Side-chain edits in a minibinder against a bacterial Aha1-like protein

The target is a bacterial Activator of Hsp90 ATPase homologue 1/2-like C-terminal domain-containing protein: MSELPVTDPELDLVLERVVDVPPELVWRAWTEPEHLKRWFTPAPWTTVECEIDLRPGGAFSTVMRSPGGEEFPNEGCYLEVVPARRLVWTNSLIPGYRPALLDRQDDMSFAFTAFILLAPEGTGTRYTAIAMHSTAATCSKHEQLGFHEGWGKALDQLVALAKSM

The starting design is an 87-residue minibinder: PSLLDVLLEAIKKVKEKDPNFDKAYLIAKIKPKDDKNYEVTIKYKDKDGKEKEETFEIPRDEDDDPDVDYEIHVFMGLASVKKRRRR

Predicted complex (target, then binder):
């Protein structure tokens, strides 16, 4: 049974959709680097590098490239890995669980923990993505900057990729 | 107002003007216009995939550097800032 974490609407953002691909393909899209690079960034951005060390405390990092050629690294680590059911990662920790340096006075960056929860729904998947934040202010900023739109478009790209796998 | 506040106000203004606005990807160019305002241009794709551009005047903090332009790339609910000093 897939367990949903207790959420707080002031601190957490949730995207839930039923998608017409099975959980095993969604899982492969998230956990195989060659697949993740093809869907993870809303077009016209690209994911040009990623590292997936699929274990608690293992690296989850990406390099995203803008249409103008600028590169933006994202680093973090996995917290939970339950095949085809539950993937949890955070940018608050670097691999091995050491706290990350996110407080460089750039109010455009903020810490969050992401849950990717997959449940079978007919022949498809009930896909639940949760971003948990430390304050209502950062949660509100993340939403105003387009969490639903961006994570939703990335999910559309994931589904399209999964259908071609 | 902080740089983030300026960006969020511009996003609010685009949403009020264009009901087809989509925040999945946008670029904000923020330039000091005078000692009271930034000129903020939002480039984005709407829900139909059409490329659009909107420009607004938005109050700036008088203590902000008048010689610095900002380019902010917003994607997946994240923002990355580049500064450019005018020459």
């Amino acid at each position: 049974m897939s367990e949903l974490p207790v959420t707080d609407p002031e601190l957490d953002l949730v995207l839930e959709r039923v998608v017409d691909v099975p959980p095993e393909l969604v899982w492969r899209a998230w956990t195989e680097p060659e697949h993740l690079k093809r869907w993870f960034t809303p077009a016209p951005w690209t994911t040009v590098e990623c590292e997936i060390d699929l274990r608690p405390g293992g690296a989850f990092s990406t390099v995203m490239r803008s249409p103008g050629g600028e590169e933006f690294p994202n680093e973090g680590c996995y917290l939970e890995v339950v095949p085809a059911r539950r993937l949890v990662w955070t940018n608050s920790l670097i691999p091995g669980y050491r706290p990350a340096l996110l407080d460089r006075q750039d109010d455009m960056s903020f810490a969050f923990t992401a849950f990717i929860l997959l449940a079978p729904e007919g022949t498809g998947t009930r896909y639940t993505a949760i971003a948990m934040h430390s304050t209502a202010a950062t949660c509100s900023k993340h939403e105003q900057l387009g969490f639903h739109e961006g994570w939703g478009k990335a999910l559309d790209q994931l589904v399209a990729l999964a259908k071609s796998m | 107002p902080s740089l983030l506040d300026v960006l969020l106000e511009a996003i609010k203004k685009v949403k009020e003007k264009d009901p087809n606005f989509d925040k999945a990807y946008l670029i904000a160019k923020i330039k000091p216009k005078d000692d009271k305002n930034y000129e903020v241009t939002i480039k984005y794709k709407d829900k139909d995939g059409k490329e659009k551009e909107e420009t607004f005047e938005i109050p700036r903090d008088e203590d902000d550097d008048p010689d610095v332009d900002y380019e902010i790339h917003v994607f997946m609910g994240l923002a990355s800032v580049k500064k450019r000093r005018r020459r």

The site has two main regions. The binder's first helix lies against target D107, M108, K141, Q144 and L145, while its strands and loops cover a largely nonpolar surface that includes target P42, W45, M64, F72, F110 and W151. Target E70 and E149 add acidic side chains.

All structures and changes in binding here are computed rather than measured. Each trial edits the parent sequence, meaning the best design so far, and is compared with it.

1. The short version for L4F with L7K: binding is predicted to be far worse. Both leucines sit on the binder's first helix and touch target M108 and L145, with L4 also reaching D107 and K141. The variant cannot be placed reliably, so its contacts are unknown. A charge in this greasy patch or a bulky ring beside it could be responsible, and neither edit is kept.

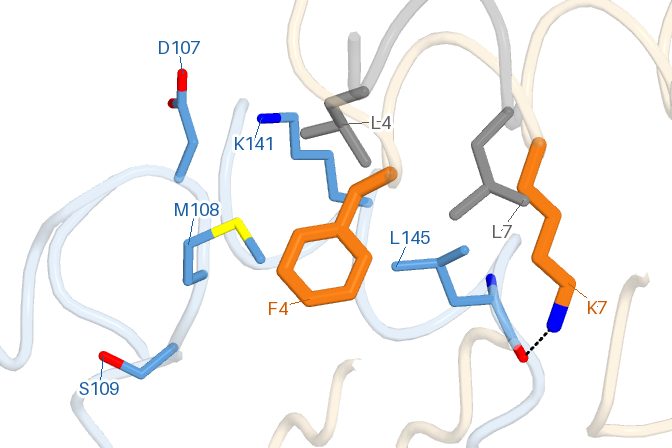
L4F and L7K near target D107, M108, K141 and L145, with old side chains in gray, new ones in orange and target residues in blue. Each close-up shows one of several predicted models, with close polar atoms joined by dashes; the text counts only contacts that most of the models share.

2. For D22R with M76T, predicted affinity shows a steep decline from the parent sequence, which stays. Binder loop residue D22 only grazes target E149, whereas M76 rests against target P42 and W151 and hydrogen bonds to W151 through its backbone. No dependable complex emerges for the variant. Threonine may be too short and polar for that spot, but the arginine could also contribute.

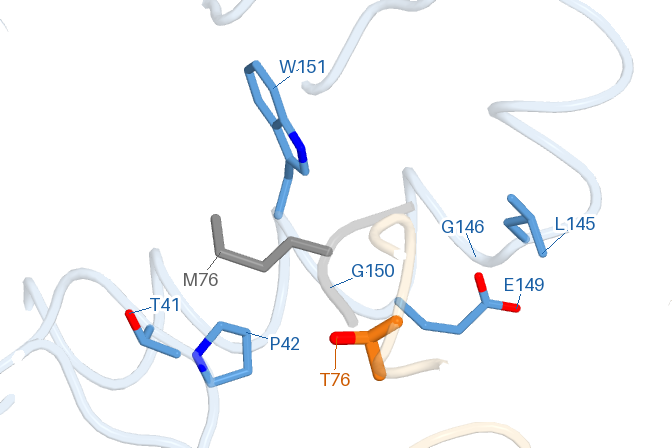
M76T beside target P42, G150 and W151.

3. As a result of L4I, predicted affinity holds about level. The isoleucine keeps target M108 and K141 but gives up D107 and L145, which suggests that this helix position can spare some of its contacts. Leucine stays.

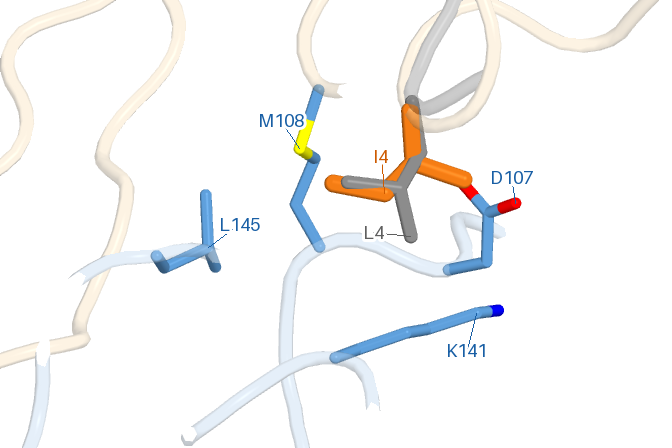
L4I with target D107, M108, K141 and L145.

4. The short version for K23H: little change in binding is expected. Like lysine, histidine in this binder loop hydrogen bonds to the backbone of target Q144 and touches G146 and E149. It adds contact with target L145 and a backbone hydrogen bond to E149, while binder A24 loses its contact with E149. The rearrangement brings no clear benefit and is not kept.

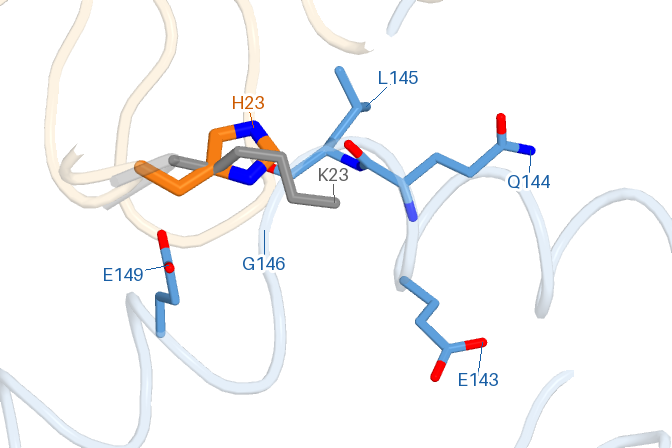
K23H alongside target Q144, L145, G146 and E149.

5. For L8A with A79Q, the affinity prediction is a decline from the parent sequence. Binder L8 reaches from the helix to target Q144 and L145, and A79, on strand 5, sits against target M108. One edit removes nonpolar surface and the other puts a larger, polar group beside a methionine. Either could hurt, but there is no trustworthy model of the complex to inspect. Both are dropped.

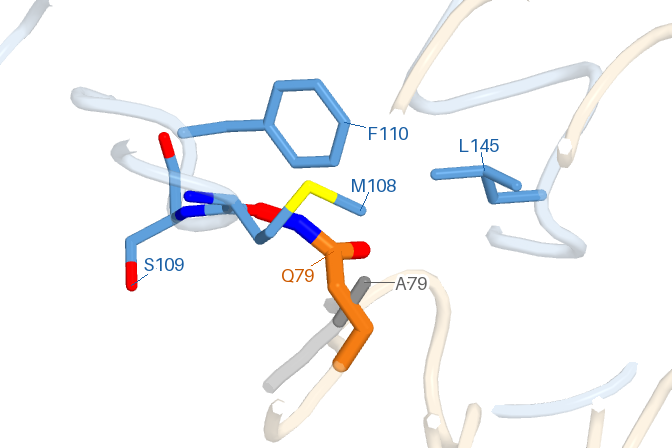
A79Q near target M108, F110 and L145.

6. With S2T and L78R, computed affinity stays about the same. Binder position 2 only brushes target D107 with either side chain. On strand 5, position 78 trades nonpolar contact with target F110 for a hydrogen bond to N74, possibly an even exchange. The parent sequence is unchanged.

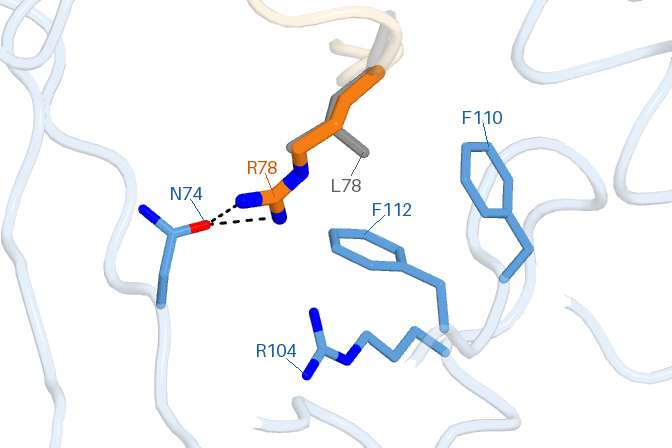
L78R among target N74, R104, F110 and F112.

7. The short version for F75V: better predicted binding. On binder strand 4, phenylalanine touches target W45 and M64, whereas valine touches P42 and W45. Binder M76 also gains target G150, although binder L4 loses target L145 and binder Y25 loses target P67. Valine is compact and well suited to a strand, so it may let this segment settle more comfortably against the target. F75V is carried forward.

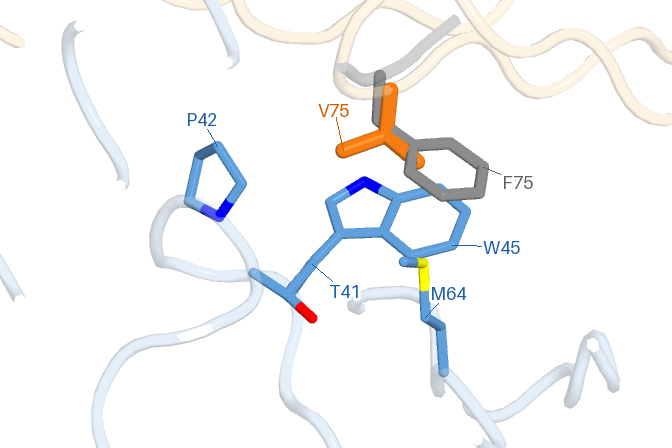
F75V facing target T41, P42, W45 and M64.

8. For K12Q with V75F, modelled affinity falls below that of the parent sequence. Binder helix position 12 has no lasting contact with the target in either form. Restoring phenylalanine swaps target P42 back for M64, and binder M76 loses target G150. Gains at target L145 and A154 apparently do not compensate. This mirrors the previous trial and points to position 75 as the cause. Neither edit is kept.

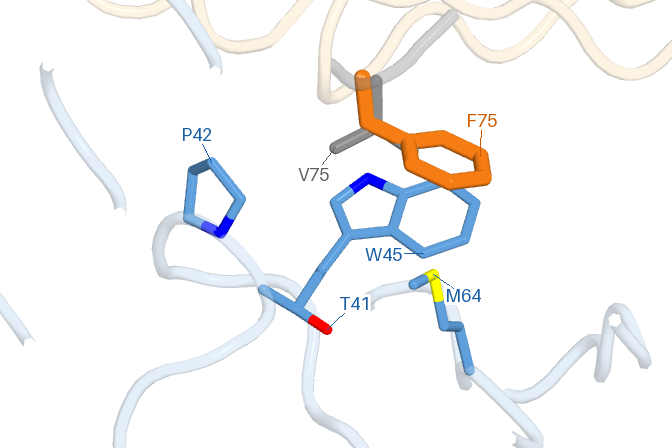
V75F with target T41, P42, W45 and M64.

9. As a result of L4A, expected affinity is essentially unchanged. Alanine still touches target M108 but no longer reaches D107 or K141. As with isoleucine, the full leucine side chain looks dispensable, though the parent sequence keeps it after this trial.

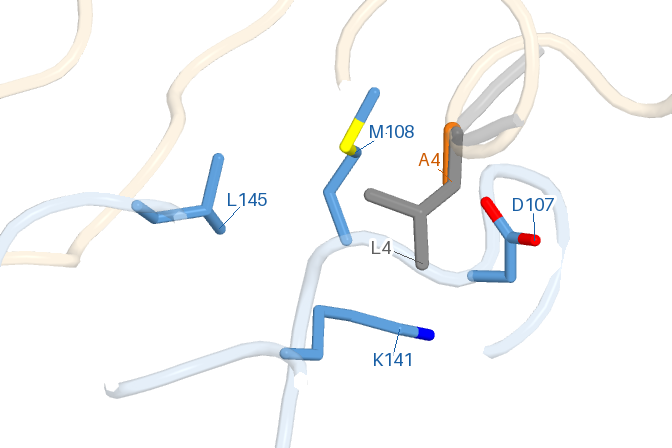
L4A next to target D107, M108, K141 and L145.

10. The short version for H73Y: binding is predicted to improve. In the parent sequence, this strand 4 histidine lies against target W45, E70 and F72. Tyrosine keeps those partners and extends to S66, while binder L4 regains target L145. The larger ring plausibly fills the space by the target's aromatic residues more completely. H73Y joins the parent sequence.

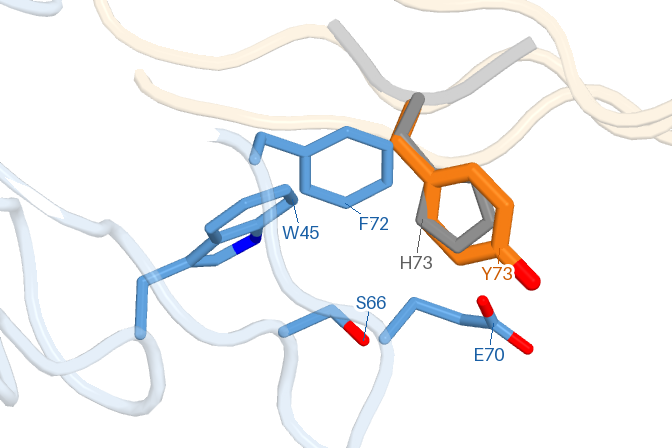
H73Y among target W45, S66, E70 and F72.

11. For K23L with V75M, predicted affinity declines from the parent sequence. Leucine cannot make the lysine's hydrogen bond to the target Q144 backbone, and binder A24 loses target E149. Methionine keeps target P42 and W45 and adds T41 and M64, and binder G77 gains a backbone hydrogen bond with target L145. New contacts evidently do not guarantee a better design. The lost bond or the extra bulk at position 75 could explain the result, and both edits are discarded.

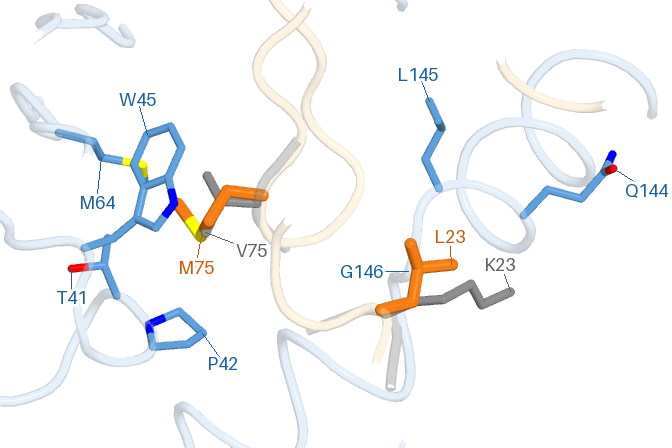
K23L and V75M with target P42, W45, M64, Q144 and L145.

12. As a result of L4A with L26Y, predicted affinity increases. Binder L26, on strand 1, has no steady hold on the target, but tyrosine lies against target L145 and hydrogen bonds to its backbone. Binder I11 also picks up L145, while A4 keeps M108 and lets go of K141 and L145. Since L4A alone is neutral on an earlier parent sequence, L26Y is the likelier source of the gain, though the two may cooperate. Both are carried forward.

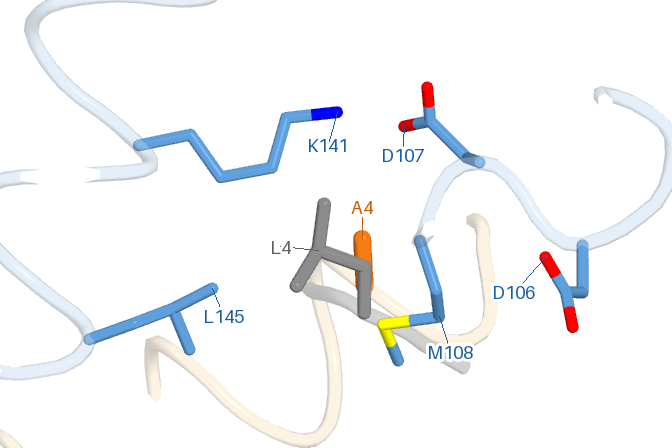
L4A beside target D106, D107, M108, K141 and L145.

13. The short version for M76L with S80F: tighter binding is expected. Leucine in the binder loop preserves the backbone hydrogen bond to target W151 and the contacts with P42, G150 and W151, exchanging A154 for M64. On strand 5, serine touches only target F72, whereas phenylalanine spans M64, F72 and N74. Fuller nonpolar packing around target M64 is a reasonable explanation, but the credit cannot be divided. Both edits enter the parent sequence.

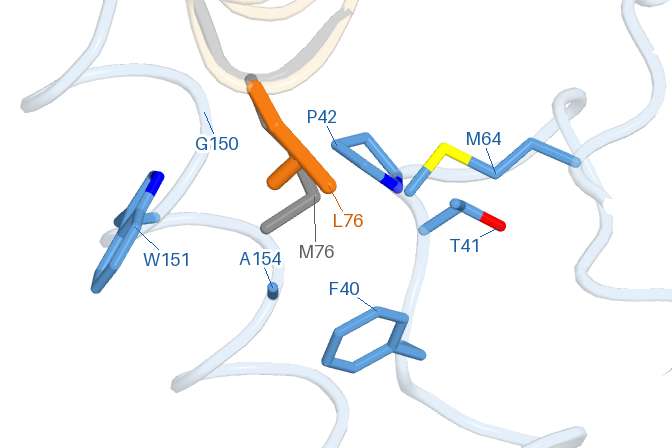
M76L surrounded by target P42, M64, G150, W151 and A154.

14. For L8I with K36Y, computed affinity shows no real departure from the parent sequence. Isoleucine on the helix keeps target Q144 and shifts from L145 to K141, and binder loop position 36 makes no sustained target contact either way. A similarly sized nonpolar residue seems acceptable at position 8, but neither edit is adopted.

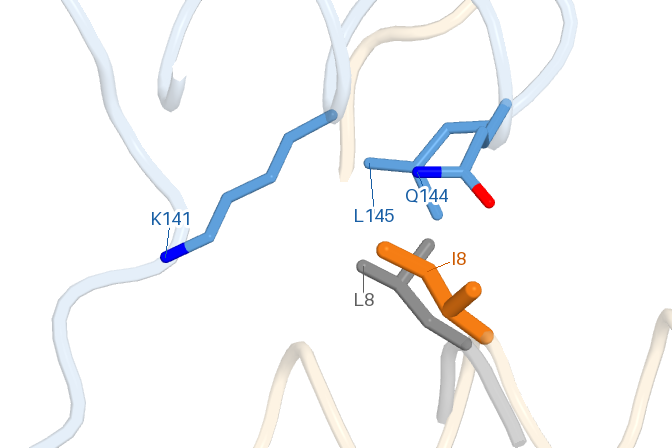
L8I near target K141, Q144 and L145.

15. With L76E and K82H, predicted affinity decreases. Glutamate retains the backbone hydrogen bond to target W151 but brings a charge into nonpolar surroundings and loses M64. Histidine on strand 5 still touches target E70 and F72, without the lysine's salt bridge to E70. Binder K23, Y26 and F80 also shed contacts. Burying a carboxylate and breaking an ion pair are both plausible costs, and neither edit is kept.

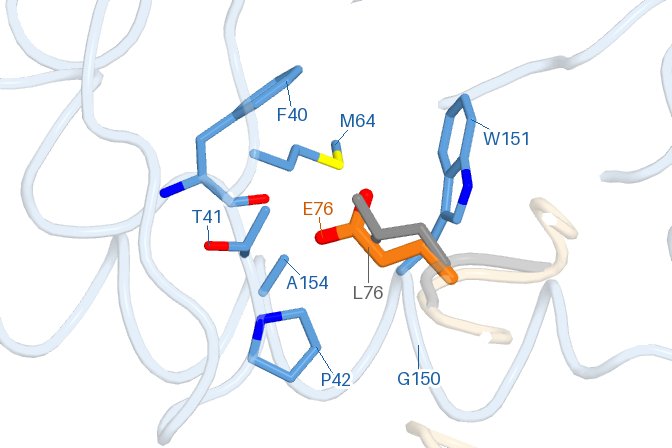
L76E amid target P42, M64, G150 and W151.

16. The short version for S2K: binding is predicted to stay much the same. Near the binder's N terminus, serine's hydrogen bond to target D107 gives way to simple contact from lysine. No salt bridge appears despite the opposite charges, and serine stays.

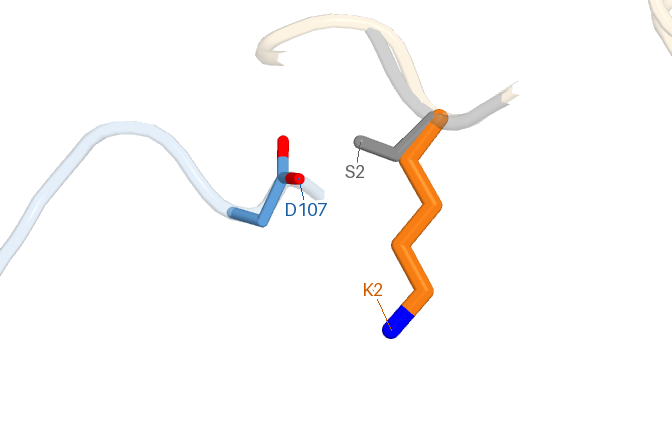
S2K beside target D107.

The best design overall comes from trial 13, carries L4A, L26Y, H73Y, F75V, M76L and S80F, and is predicted to bind far better than the start, with a confidently modelled interface: PSLADVLLEAIKKVKEKDPNFDKAYYIAKIKPKDDKNYEVTIKYKDKDGKEKEETFEIPRDEDDDPDVDYEIYVVLGLAFVKKRRRR

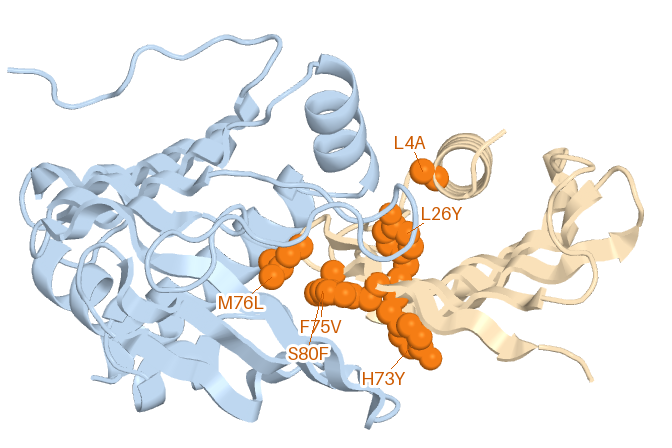
The whole final complex, with the target in pale blue, the binder in pale orange and side chains that differ from the start as orange spheres.

For this target, the predictions favor nonpolar side chains of well-matched size across target P42, W45, M64, F72 and W151. The clearest evidence is for tyrosine at binder position 73 and a compact valine at 75. Leucine at 76 and phenylalanine at 80 are favored as a pair. Around target L145, the favored arrangement has nonpolar helix residues at binder positions 7, 8 and 11, plus a tyrosine at 26 that can bond to the target backbone. Alanine is enough at position 4.

The best design also keeps hydrogen bonds from binder K23 to the target Q144 backbone and from the binder L76 backbone to target W151, along with the salt bridge from binder K82 to target E70. Binder positions 2 and 78 appear more forgiving.

The predictions disfavor phenylalanine at binder position 75. The other warnings come from paired edits and are less certain: avoid charge at 7, polar or charged residues at 76, added bulk at 4, 75 or 79, trimming 8 to alanine, and replacements that remove the polar interactions at 23 or 82.